A tyrosine on a strand, with a phenylalanine next to it in the adjoining loop, marks this site on immunity protein Imm1 from Pseudonocardiaceae. The binder is an antibody Fv, with each chain numbered sequentially. Every structure and outcome here is computed, and none is measured.

Target sequence: MTVGYVLDVAYRHGQPVTHLRTDADVDAFVDLLLDPDLDPRYRAATAYAVDERTDTEGLKHELLIGVNPATGRGAVRYTGDEGTWYIAGGDVDPVGAVVFPYFGVPAEFPADAEVPVDLVRRALRGLLAGCGARPEADGLVWVETD

Starting design: VH: QVQLKESGPGLVAPSQSLSITCTVSGFSLLFNLVNWVRQPPGKGLEWLGMILNNGQTLYNSALKSRLSISKDNSKSQVFLKMNSLHTDDTARYYCARNDDDYLLYWGQGTTLTVSS VL: DIQMTQSPASLSASVGETVTITCRASGNVDEYFAWYQQKQGKSPQLLVYYADKLADGVPSRFSGSGSGTQYSLKINSLQPEDFGSYYCQHHGEYEYTFGGGTKLEIK

Folding the sequences together gives this model.
């Protein structure tokens, strides 16, 4: 457990910031996004690792995730000071885009970015454990974009 | 408390550019969306665009070629830029925050007059 | 793009009357539909959201209804503070759209 760091996540309009403090909180949040009863406009989220002891403004990293409850698959993009990367899944979507609703707006990922949702969980846990650094964990193959 | 306040130049000549600032307080631009809406004198509301909390922008398709919305999260400011102004762009300009899909919090607006 | 046709554009009524304002969307808007009230010289205020839910503090004499492409705002027993302009609005995937507005005037 990383003392003083939490993930602040944004996934829906006008709600209080959601704070994820533990791996269990990460897993519960991903389960929330996978719930078929959740409004289908909210299938993506941005996450920021924040030092709760100091109120941090102007954060320089962002993790964007998406999940599809019908397939149990998702996608991950990390942006930091040095660039932007996504996790490669290997399979290419025949229509050429992997898309998840973010606040009701399509968030697009590269055609080979679709991964099992377990990798989405690992990326979020890794963001928390690394205090905002690009997650490094088994199975995460990062490909630079932009 | 949630507040939005617009500030702009008031009077601008045709063919010039508009720049309006929305200063917000009581919420973070990292976790909330901001919209721009205008209202010409005696006429209805026209949505101009929005900026999402991650910086992604959407624009009214009829005005997209002339609009640019940006923000500075650390200054709690959202910026509207509109190029190639005409007299038809004379209006009161509002910024507003989403609550769900709906604009619950509005600034008081600032008037722009485009005139020679 | 979804176009919103709001009618009537102008309406005169007396205190105590019941009025209905309508909006027709050019396509299905999936209940992401709202009504705003704007009094003279003021910013718009949210009145109804999700087609039929009243925003906090809105009197029960207001009601919204509709689905698909047809939506209505009904105001029972008009009060003096209800005169002003009304706008429908929907949220699309890429664009918000307002109706043209209805100016409600005292007869």
């Amino acid at each position: 457990m990383t003392v003083g760091y939490v993930l602040d996540v944004a996934y829906r309009h006008g709600q209080p910031v959601t704070h994820l403090r533990t791996d269990a909180d990460v897993d519960a949040f991903v389960d929330l996004l996978l719930d078929p009863d959740l409004d289908p406009r909210y299938r993506a989220a941005t996450a920021y690792a924040v030092d709760e002891r100091t109120d941090t403004e102007g954060l320089k990293h962002e993790l964007l995730i998406g999940v599809n409850p019908a397939t149990g698959r998702g996608a991950v993009r990390y942006t930091g000071d040095e660039g932007t990367w996504y996790i490669a899944g290997g399979d290419v979507d025949p229509v050429g885009a992997v898309v998840f609703p973010y606040f009701g707006v399509p968030a697009e990922f590269p055609a080979d970015a679709e991964v099992p949702v377990d990798l989405v969980r690992r990326a979020l846990r890794g963001l928390l454990a690394g205090c905002g650094a690009r997650p490094e964990a088994d199975g995460l193959v990062w490909v630079e974009t932009d | 408390q949630v507040q939005l306040k617009e500030s702009g130049p008031g009077l601008v000549a045709p063919s010039q550019s508009l720049s309006i600032t929305c200063t917000v307080s009581g919420f973070s631009l990292l976790f909330n969306l901001v919209n721009w809406v205008r209202q010409p004198p005696g006429k209805g509301l026209e949505w101009l665009g929005m900026i999402l909390n991650n910086g992604q922008t959407l624009y009214n398709s009829a005005l997209k070629s002339r609009l640019s919305i940006s923000k500075d999260n650390s200054k709690s400011q959202v910026f509207l830029k509109m190029n190639s102004l005409h007299t038809d762009d004379t209006a009161r300009y509002y910024c507003a925050r989403n609550d769900d899909d709906y604009l619950l919090y509005w600034g008081q607006g600032t008037t722009l007059t485009v005139s020679s | 793009d979804i176009q919103m046709t709001q009618s009537p554009a102008s309406l005169s009524a007396s205190v105590g009357e019941t009025v209905t304002i309508t909006c027709r969307a050019s396509g299905n808007v999936d209940e992401y539909f709202a009504w705003y009230q704007q009094k003279q010289g003021k910013s718009p205020q949210l009145l109804v959201y999700y087609a039929d839910k009243l925003a906090d503090g809105v009197p029960s004499r207001f009601s919204g209804s509709g689905s698909g492409t047809q939506y209505s705002l009904k105001i029972n027993s008009l009060q003096p503070e209800d005169f002003g302009s009304y706008y429908c609005q929907h949220h699309g995937e890429y664009e918000y759209t307002f109706g043209g507005g209805t100016k409600l005037e005292i007869k």

Heavy-chain N53 hydrogen-bonds to that tyrosine, target Y102, and rests against F103, while light-chain E93 grazes target G104, V105 and P106. Does swapping N to K at heavy-chain position 53, with E to Y at light-chain position 93, improve complementarity?

No, predicted binding is far worse than for the starting design. The mutant cannot be placed reliably on the target, so there are no new contacts to show which swap is responsible.

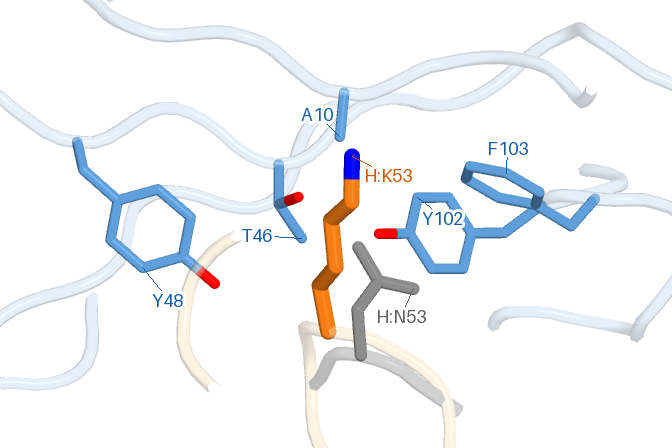
Heavy-chain N to K at position 53 near target Y102 and F103, with the old side chain gray, the new one orange and target residues blue. Each close-up shows one of several predicted models, with close polar atoms joined by dashes; a bond that most other predictions lack is treated as absent in the text.

Heavy-chain N54 lies against target Y102, and light-chain Y32 against target R41. Is N to L at heavy-chain position 54, with Y to F at light-chain position 32, likely to make the binder stickier?

No, it is predicted to be far less sticky, and its position is uncertain. Both swaps remove polar groups, but neither can be singled out.

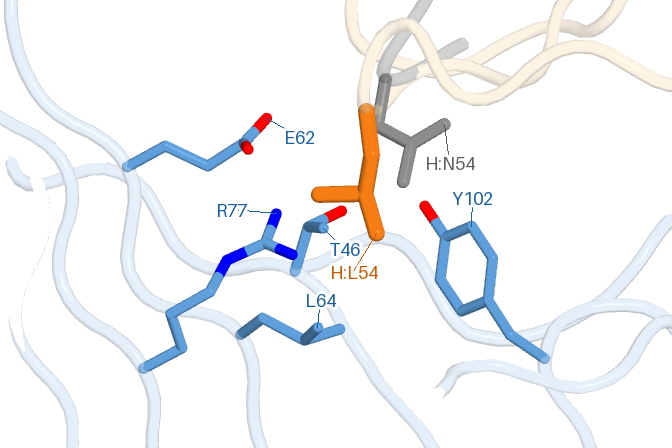
Heavy-chain N to L at position 54, beside target L64, R77 and Y102.

May I ask whether N to I at heavy-chain position 53, with E to V at light-chain position 93, is bad news for binding? The asparagine bonds to target Y102, and the glutamate skims target G104 to P106.

Yes, the prediction is very bad news, with no dependable placement. Isoleucine is close to asparagine in size, but its side chain cannot hydrogen-bond, which may contribute.

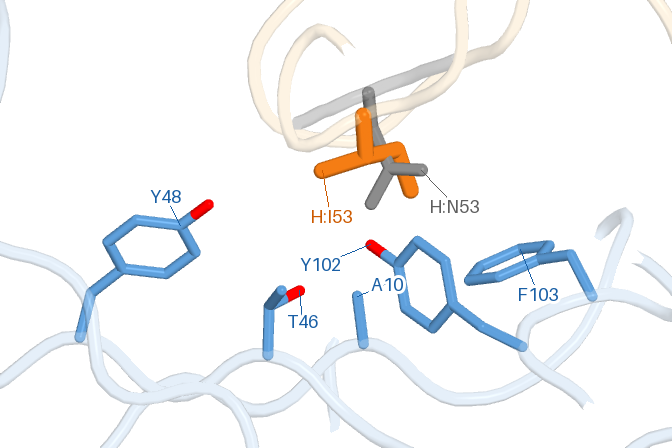
Heavy-chain N to I at position 53, beside target T46, Y102 and F103.

How does N to W at heavy-chain position 53, with E to H at light-chain position 93, change binding? The same contacts with target Y102 to P106 are involved.

It sharply erodes predicted binding, leaving no clear arrangement. Charged, branched and aromatic replacements all fare badly, suggesting that the small amide of N53 matters, although light-chain E93 changes alongside it every time.

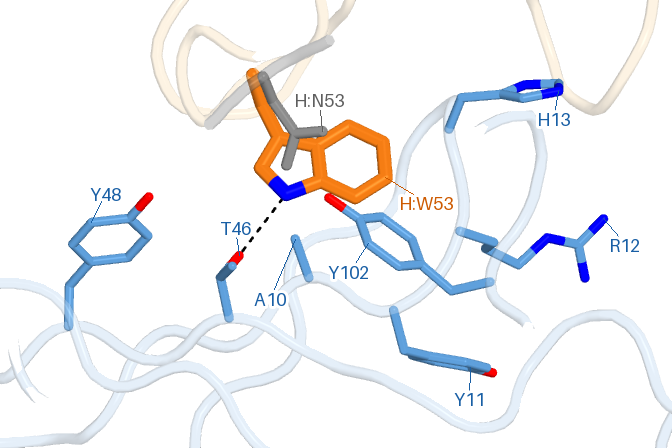
Heavy-chain N to W at position 53, beside target H13, Y48 and Y102.

Heavy-chain N32 brushes target G14, and heavy-chain N54 meets target Y102. Can you tell me whether binding gets worse or better with N to F at position 32 and N to R at position 54?

Worse, the prediction says, so the starting design remains the best design so far. No trustworthy contacts emerge. An arginine near target R77 might be repelled, but that is conjecture.

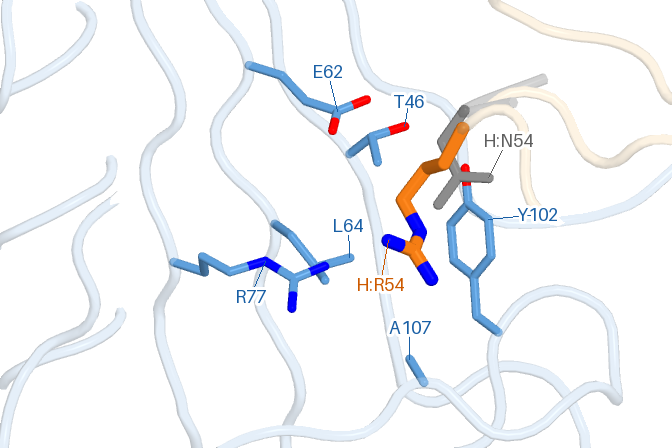
Heavy-chain N to R at position 54, beside target E62, R77 and Y102.

Heavy-chain L52 touches target Y102 and V105, while heavy-chain D101 hydrogen-bonds to target H13 and forms a salt bridge with R41. Does L to S at position 52, with D to N at position 101, improve complementarity?

Yes, predicted binding improves, and both swaps are carried forward. S52 keeps the contact with target V105, and N101 settles against target F103. Nearby, heavy-chain N53 gains a hydrogen bond to target T46 but leaves F103, and heavy-chain N54 leaves target Y102. Heavy-chain Q56 and L58 reach target V105 and P106, respectively. The smaller serine may let its loop reseat, though neither swap is tested alone.

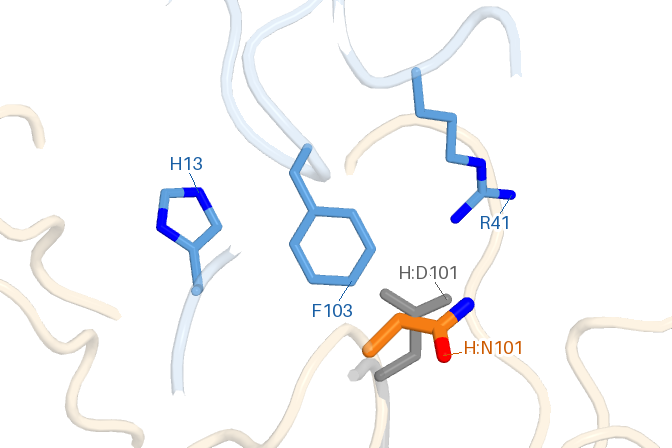
Heavy-chain D to N at position 101, beside target H13, R41 and F103.

Heavy-chain D100 now forms a salt bridge with target R12, shares a backbone hydrogen bond with H13 and touches Q15 and F103. Light-chain Y94 covers target G104 to P106. Is D to N at heavy-chain position 100, with Y to M at light-chain position 94, likely to make the binder stickier?

No, it is expected to be far less sticky than the best design so far, and it finds no settled position. Losing the charge that pairs with target R12 could explain this, as could losing the broad tyrosine ring.

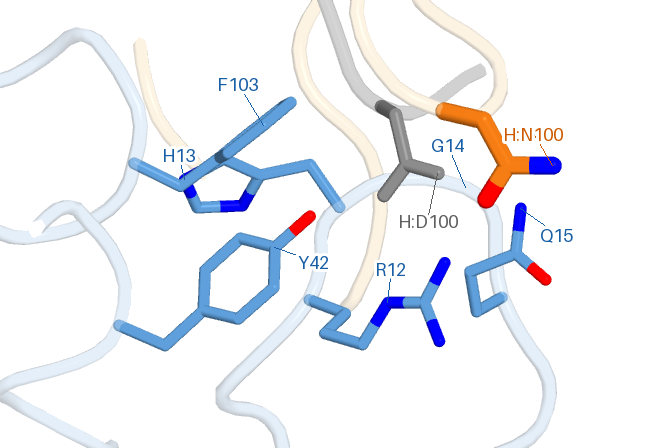
Heavy-chain D to N at position 100, laid onto the earlier design's pose beside target R12, H13 and Q15.

Heavy-chain L58 leans on target V105 and P106, and heavy-chain D99 hydrogen-bonds to target Q15. If you don't mind my asking, is L to H at position 58, with D to N at position 99, bad news?

Yes, it is very bad news for modelled binding, and the contacts cannot be read reliably. Polar histidine may suit valine and proline less well than leucine does, or the lost charge may matter.

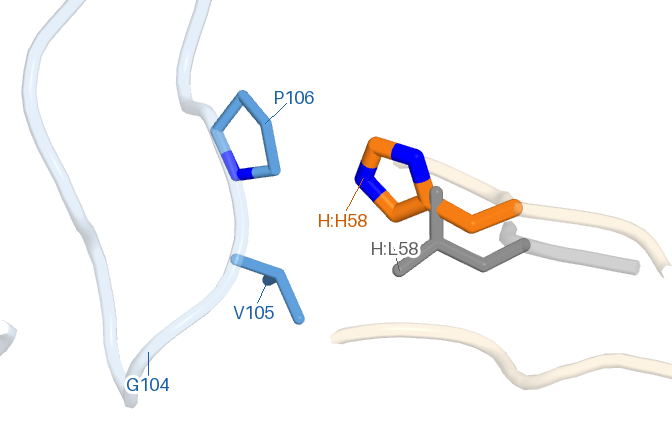
Heavy-chain L to H at position 58, beside target G104, V105 and P106.

Heavy-chain N54 now touches target T46, and heavy-chain N101 touches target F103. Briefly, how does N to F at position 54, with N to D at position 101, change binding?

It boosts predicted binding, and this mutant becomes the best design so far. F54 nestles among target T46, L64, Y102, V105 and A107, and its backbone hydrogen-bonds to R77. The restored D101 regains its salt bridge with target R41. New hydrogen bonds also join heavy-chain L30 to target Y48, heavy-chain S74 to target E57 and light-chain Y32 to target R41, while some contacts elsewhere lapse. Filling a largely nonpolar pocket and pairing charges could both help.

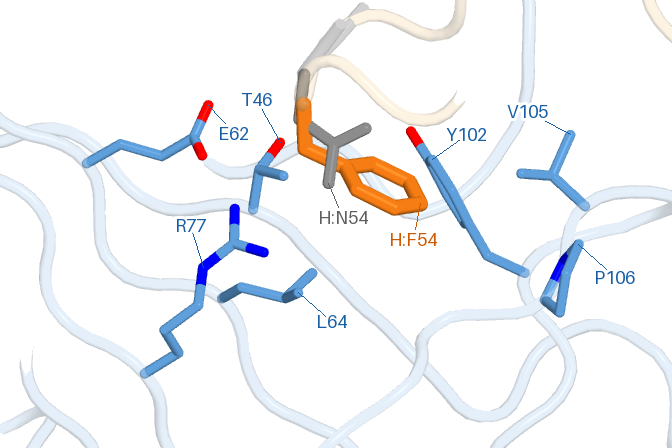
Heavy-chain N to F at position 54, beside target T46, L64, Y102 and V105.

Heavy-chain F54 occupies that pocket, and heavy-chain D100 holds target R12 and H13. Can you tell me, please, whether binding gets worse or better with F to N at position 54 and D to G at position 100?

Far worse, as computed, with no credible placement. The mutant gives up both a ring and a salt bridge, and glycine may also loosen its loop.

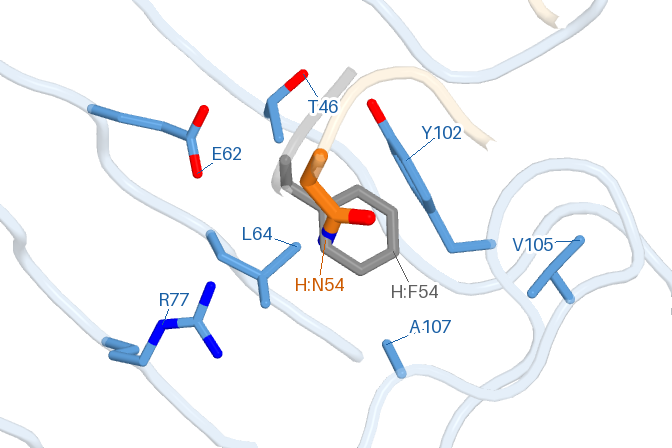
Heavy-chain F to N at position 54, beside target L64, Y102 and A107.

Does F to S at heavy-chain position 54, with Y to E at light-chain position 94, improve complementarity? The first ring sits by target L64 and Y102, and the second lies along target G104 to P106.

No, predicted binding worsens greatly, and the complex is ill defined. Serine is probably too small for the pocket, and glutamate would bring a charge to a mostly nonpolar stretch.

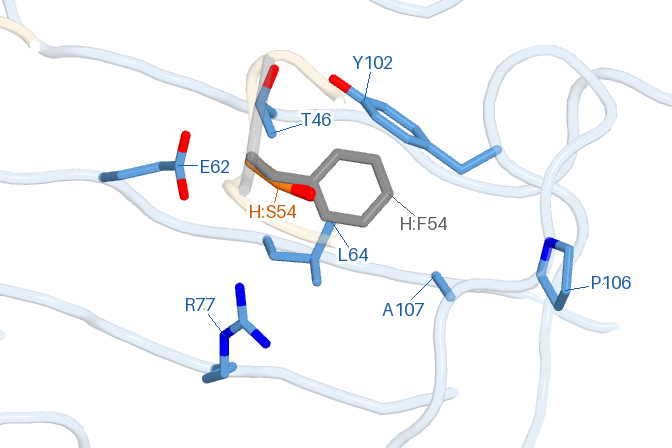
Heavy-chain F to S at position 54, beside target T46, L64 and Y102.

Heavy-chain F54 fills the pocket by target Y102, and light-chain H91 touches target G104. Is F to H at heavy-chain position 54, with H to S at light-chain position 91, likely to make the binder stickier?

No, predicted stickiness is about unchanged, and neither swap is kept. H54 still meets target L64 and Y102 and hydrogen-bonds to the backbone of P106, while S91 only skims target R41. Histidine's flat ring and new bond may offset its narrower contact, which would fit a preference for a ring here.

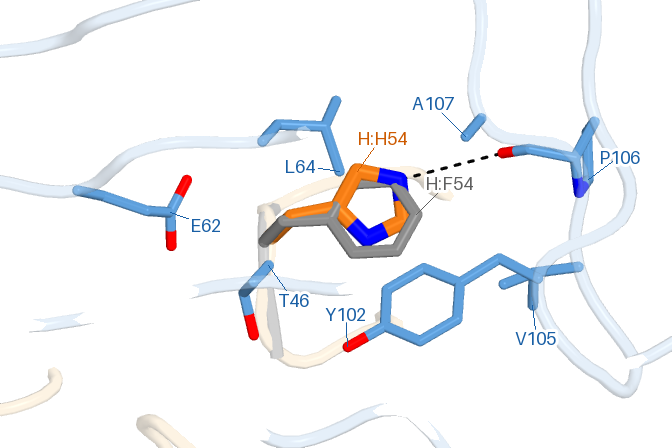
Heavy-chain F to H at position 54, beside target L64, Y102 and P106.

Heavy-chain L33 rests on target H13, and light-chain Y94 spans target G104 to P106. May I ask whether L to F at heavy-chain position 33, with Y to L at light-chain position 94, is bad news?

Yes, it is predicted to be bad news. F33 keeps target H13 and adds Y102 and V105, but L94 reaches only target P106. Heavy-chain L30, F31 and F54 lose touch with target T56, D8 and V105, respectively. The added bulk may displace its neighbours, or the lost tyrosine may outweigh the gain.

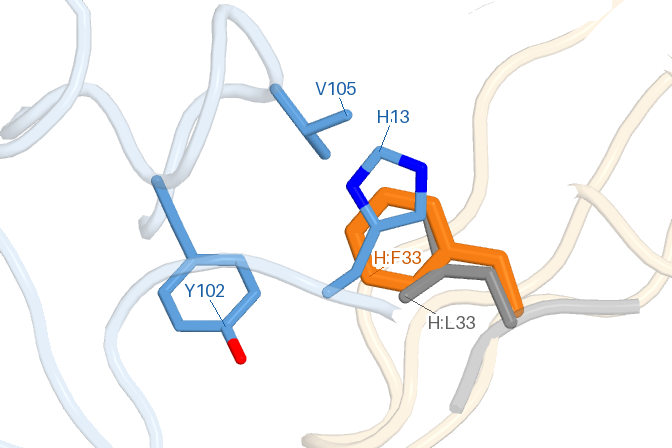
Heavy-chain L to F at position 33, beside target H13, Y102 and V105.

Heavy-chain L30 touches target Y48, T56 and L59, with a backbone hydrogen bond to Y48, and heavy-chain F54 sits in its pocket. In short, how does L to I at position 30, with F to N at position 54, change binding?

It severely erodes computed binding, and no convincing complex forms. Leucine to isoleucine is the milder change, so the missing ring is the likelier cause.

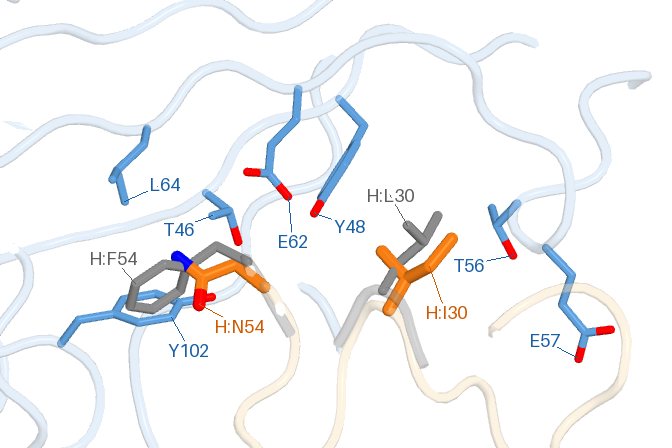
Heavy-chain F to N at position 54 and L to I at position 30, beside target Y48, T56, L64 and Y102.

Heavy-chain L30 contacts target Y48, T56 and L59, and heavy-chain F31 contacts target D8, V17 and Y48. Can you tell me whether binding gets worse or better with L to I at position 30 and F to Y at position 31?

Better, by the prediction, and both swaps join the best design so far. I30 keeps the leucine's contacts, Y31 keeps the ring's contacts and adds a hydrogen bond to target D8, and heavy-chain S52 returns to target V105. A hydroxyl that partners the aspartate is a plausible reason, though it is not tested alone. Isoleucine's acceptance here also points to the lost F54 as the previous mutant's problem.

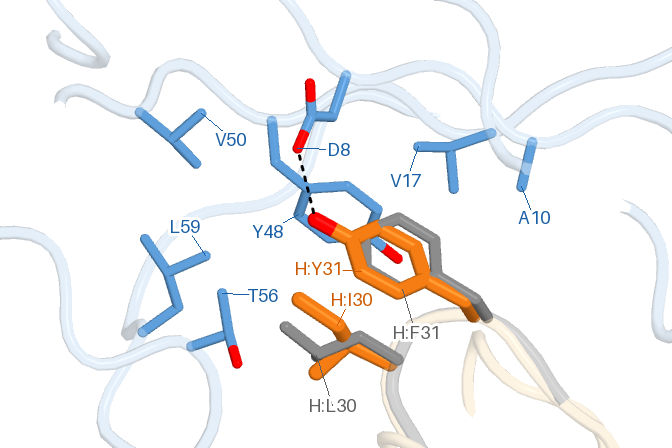
Heavy-chain F to Y at position 31 and L to I at position 30, beside target D8, V17, Y48 and L59.

Heavy-chain T57 makes no lasting contact with the target, and light-chain H91 now only grazes target R41 and G104. Does T to L at heavy-chain position 57, with H to S at light-chain position 91, improve complementarity?

No, predicted binding is about the same, and the swaps are dropped. Neither new residue holds on to the target, which probably explains the indifference. Heavy-chain D100 gains target F103 while heavy-chain S52 loses target V105.

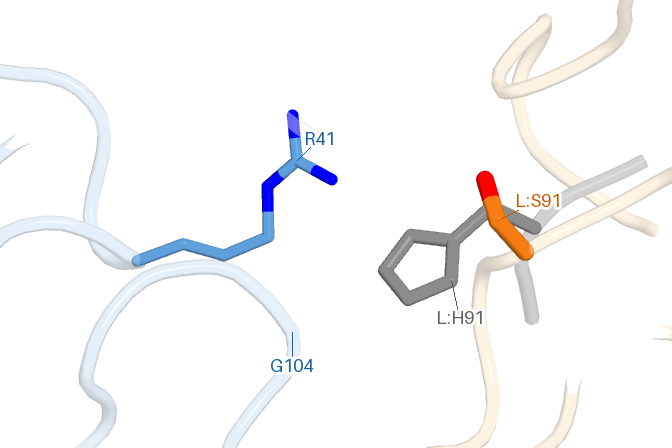
Light-chain H to S at position 91, beside target R41 and G104.

Heavy-chain S28 brushes target T56, and heavy-chain S52 lies against target V105. Is S to H at position 28, with S to D at position 52, likely to make the binder stickier?

No, it is modelled as far less sticky, with no reliable placement. Burying a charge against valine could be costly, though the histidine cannot be cleared of blame.

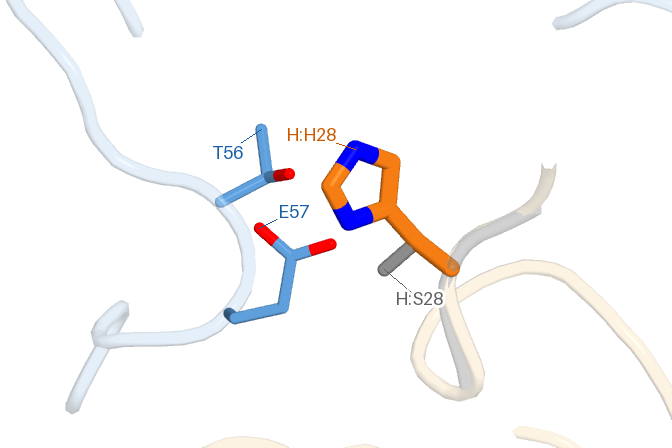
Heavy-chain S to H at position 28, laid onto the earlier design's pose beside target T56 and E57.

Which design comes out best overall?

It carries four heavy-chain swaps: L to I at position 30, F to Y at position 31, L to S at position 52 and N to F at position 54. It is predicted to bind far better than the starting design, and its interface is modelled with confidence.

Final design: VH: QVQLKESGPGLVAPSQSLSITCTVSGFSLIYNLVNWVRQPPGKGLEWLGMISNFGQTLYNSALKSRLSISKDNSKSQVFLKMNSLHTDDTARYYCARNDDDYLLYWGQGTTLTVSS VL: DIQMTQSPASLSASVGETVTITCRASGNVDEYFAWYQQKQGKSPQLLVYYADKLADGVPSRFSGSGSGTQYSLKINSLQPEDFGSYYCQHHGEYEYTFGGGTKLEIK

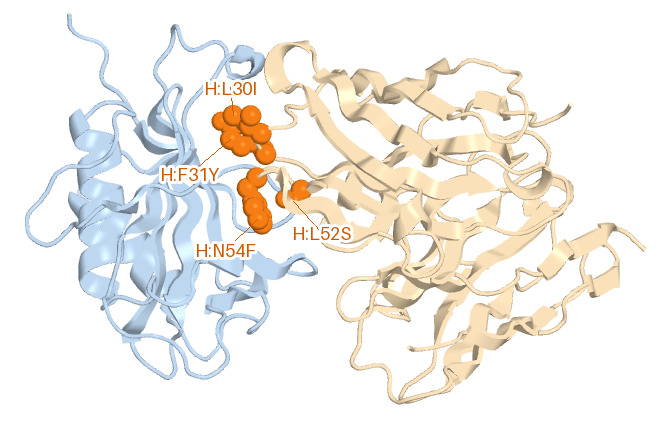
The whole final complex, with the target pale blue, the binder pale orange and side chains that differ from the start as orange spheres.

What does this target want from a binder?

In the heavy chain, the predictions favor a flat ring at position 54, in the pocket lined by target T46, L64, Y102, V105 and A107. Phenylalanine serves, and histidine appears comparable. Beside it they favor asparagine at 53, hydrogen-bonding to target T46 and Y102, a small uncharged residue at 52, and leucine at 58 against target V105 and P106. They also favor an aliphatic residue at heavy-chain 30 by target Y48, tyrosine at heavy-chain 31 to reach target D8, and aspartate at heavy-chain 100 opposite target R12.

In the light chain, they favor tyrosine at 94 across target G104 to P106. In the final model, light-chain D30 supplies the salt bridge to target R41, and light-chain Y32 lies against that arginine while hydrogen-bonding to target D39.

The predictions disfavor replacing heavy-chain N53 or light-chain Y94, removing the ring at heavy-chain 54, putting aspartate at heavy-chain 52, and neutralizing heavy-chain D99 or D100. Because every mutant carries two swaps, each of these preferences is an inference, firmest where several mutants agree.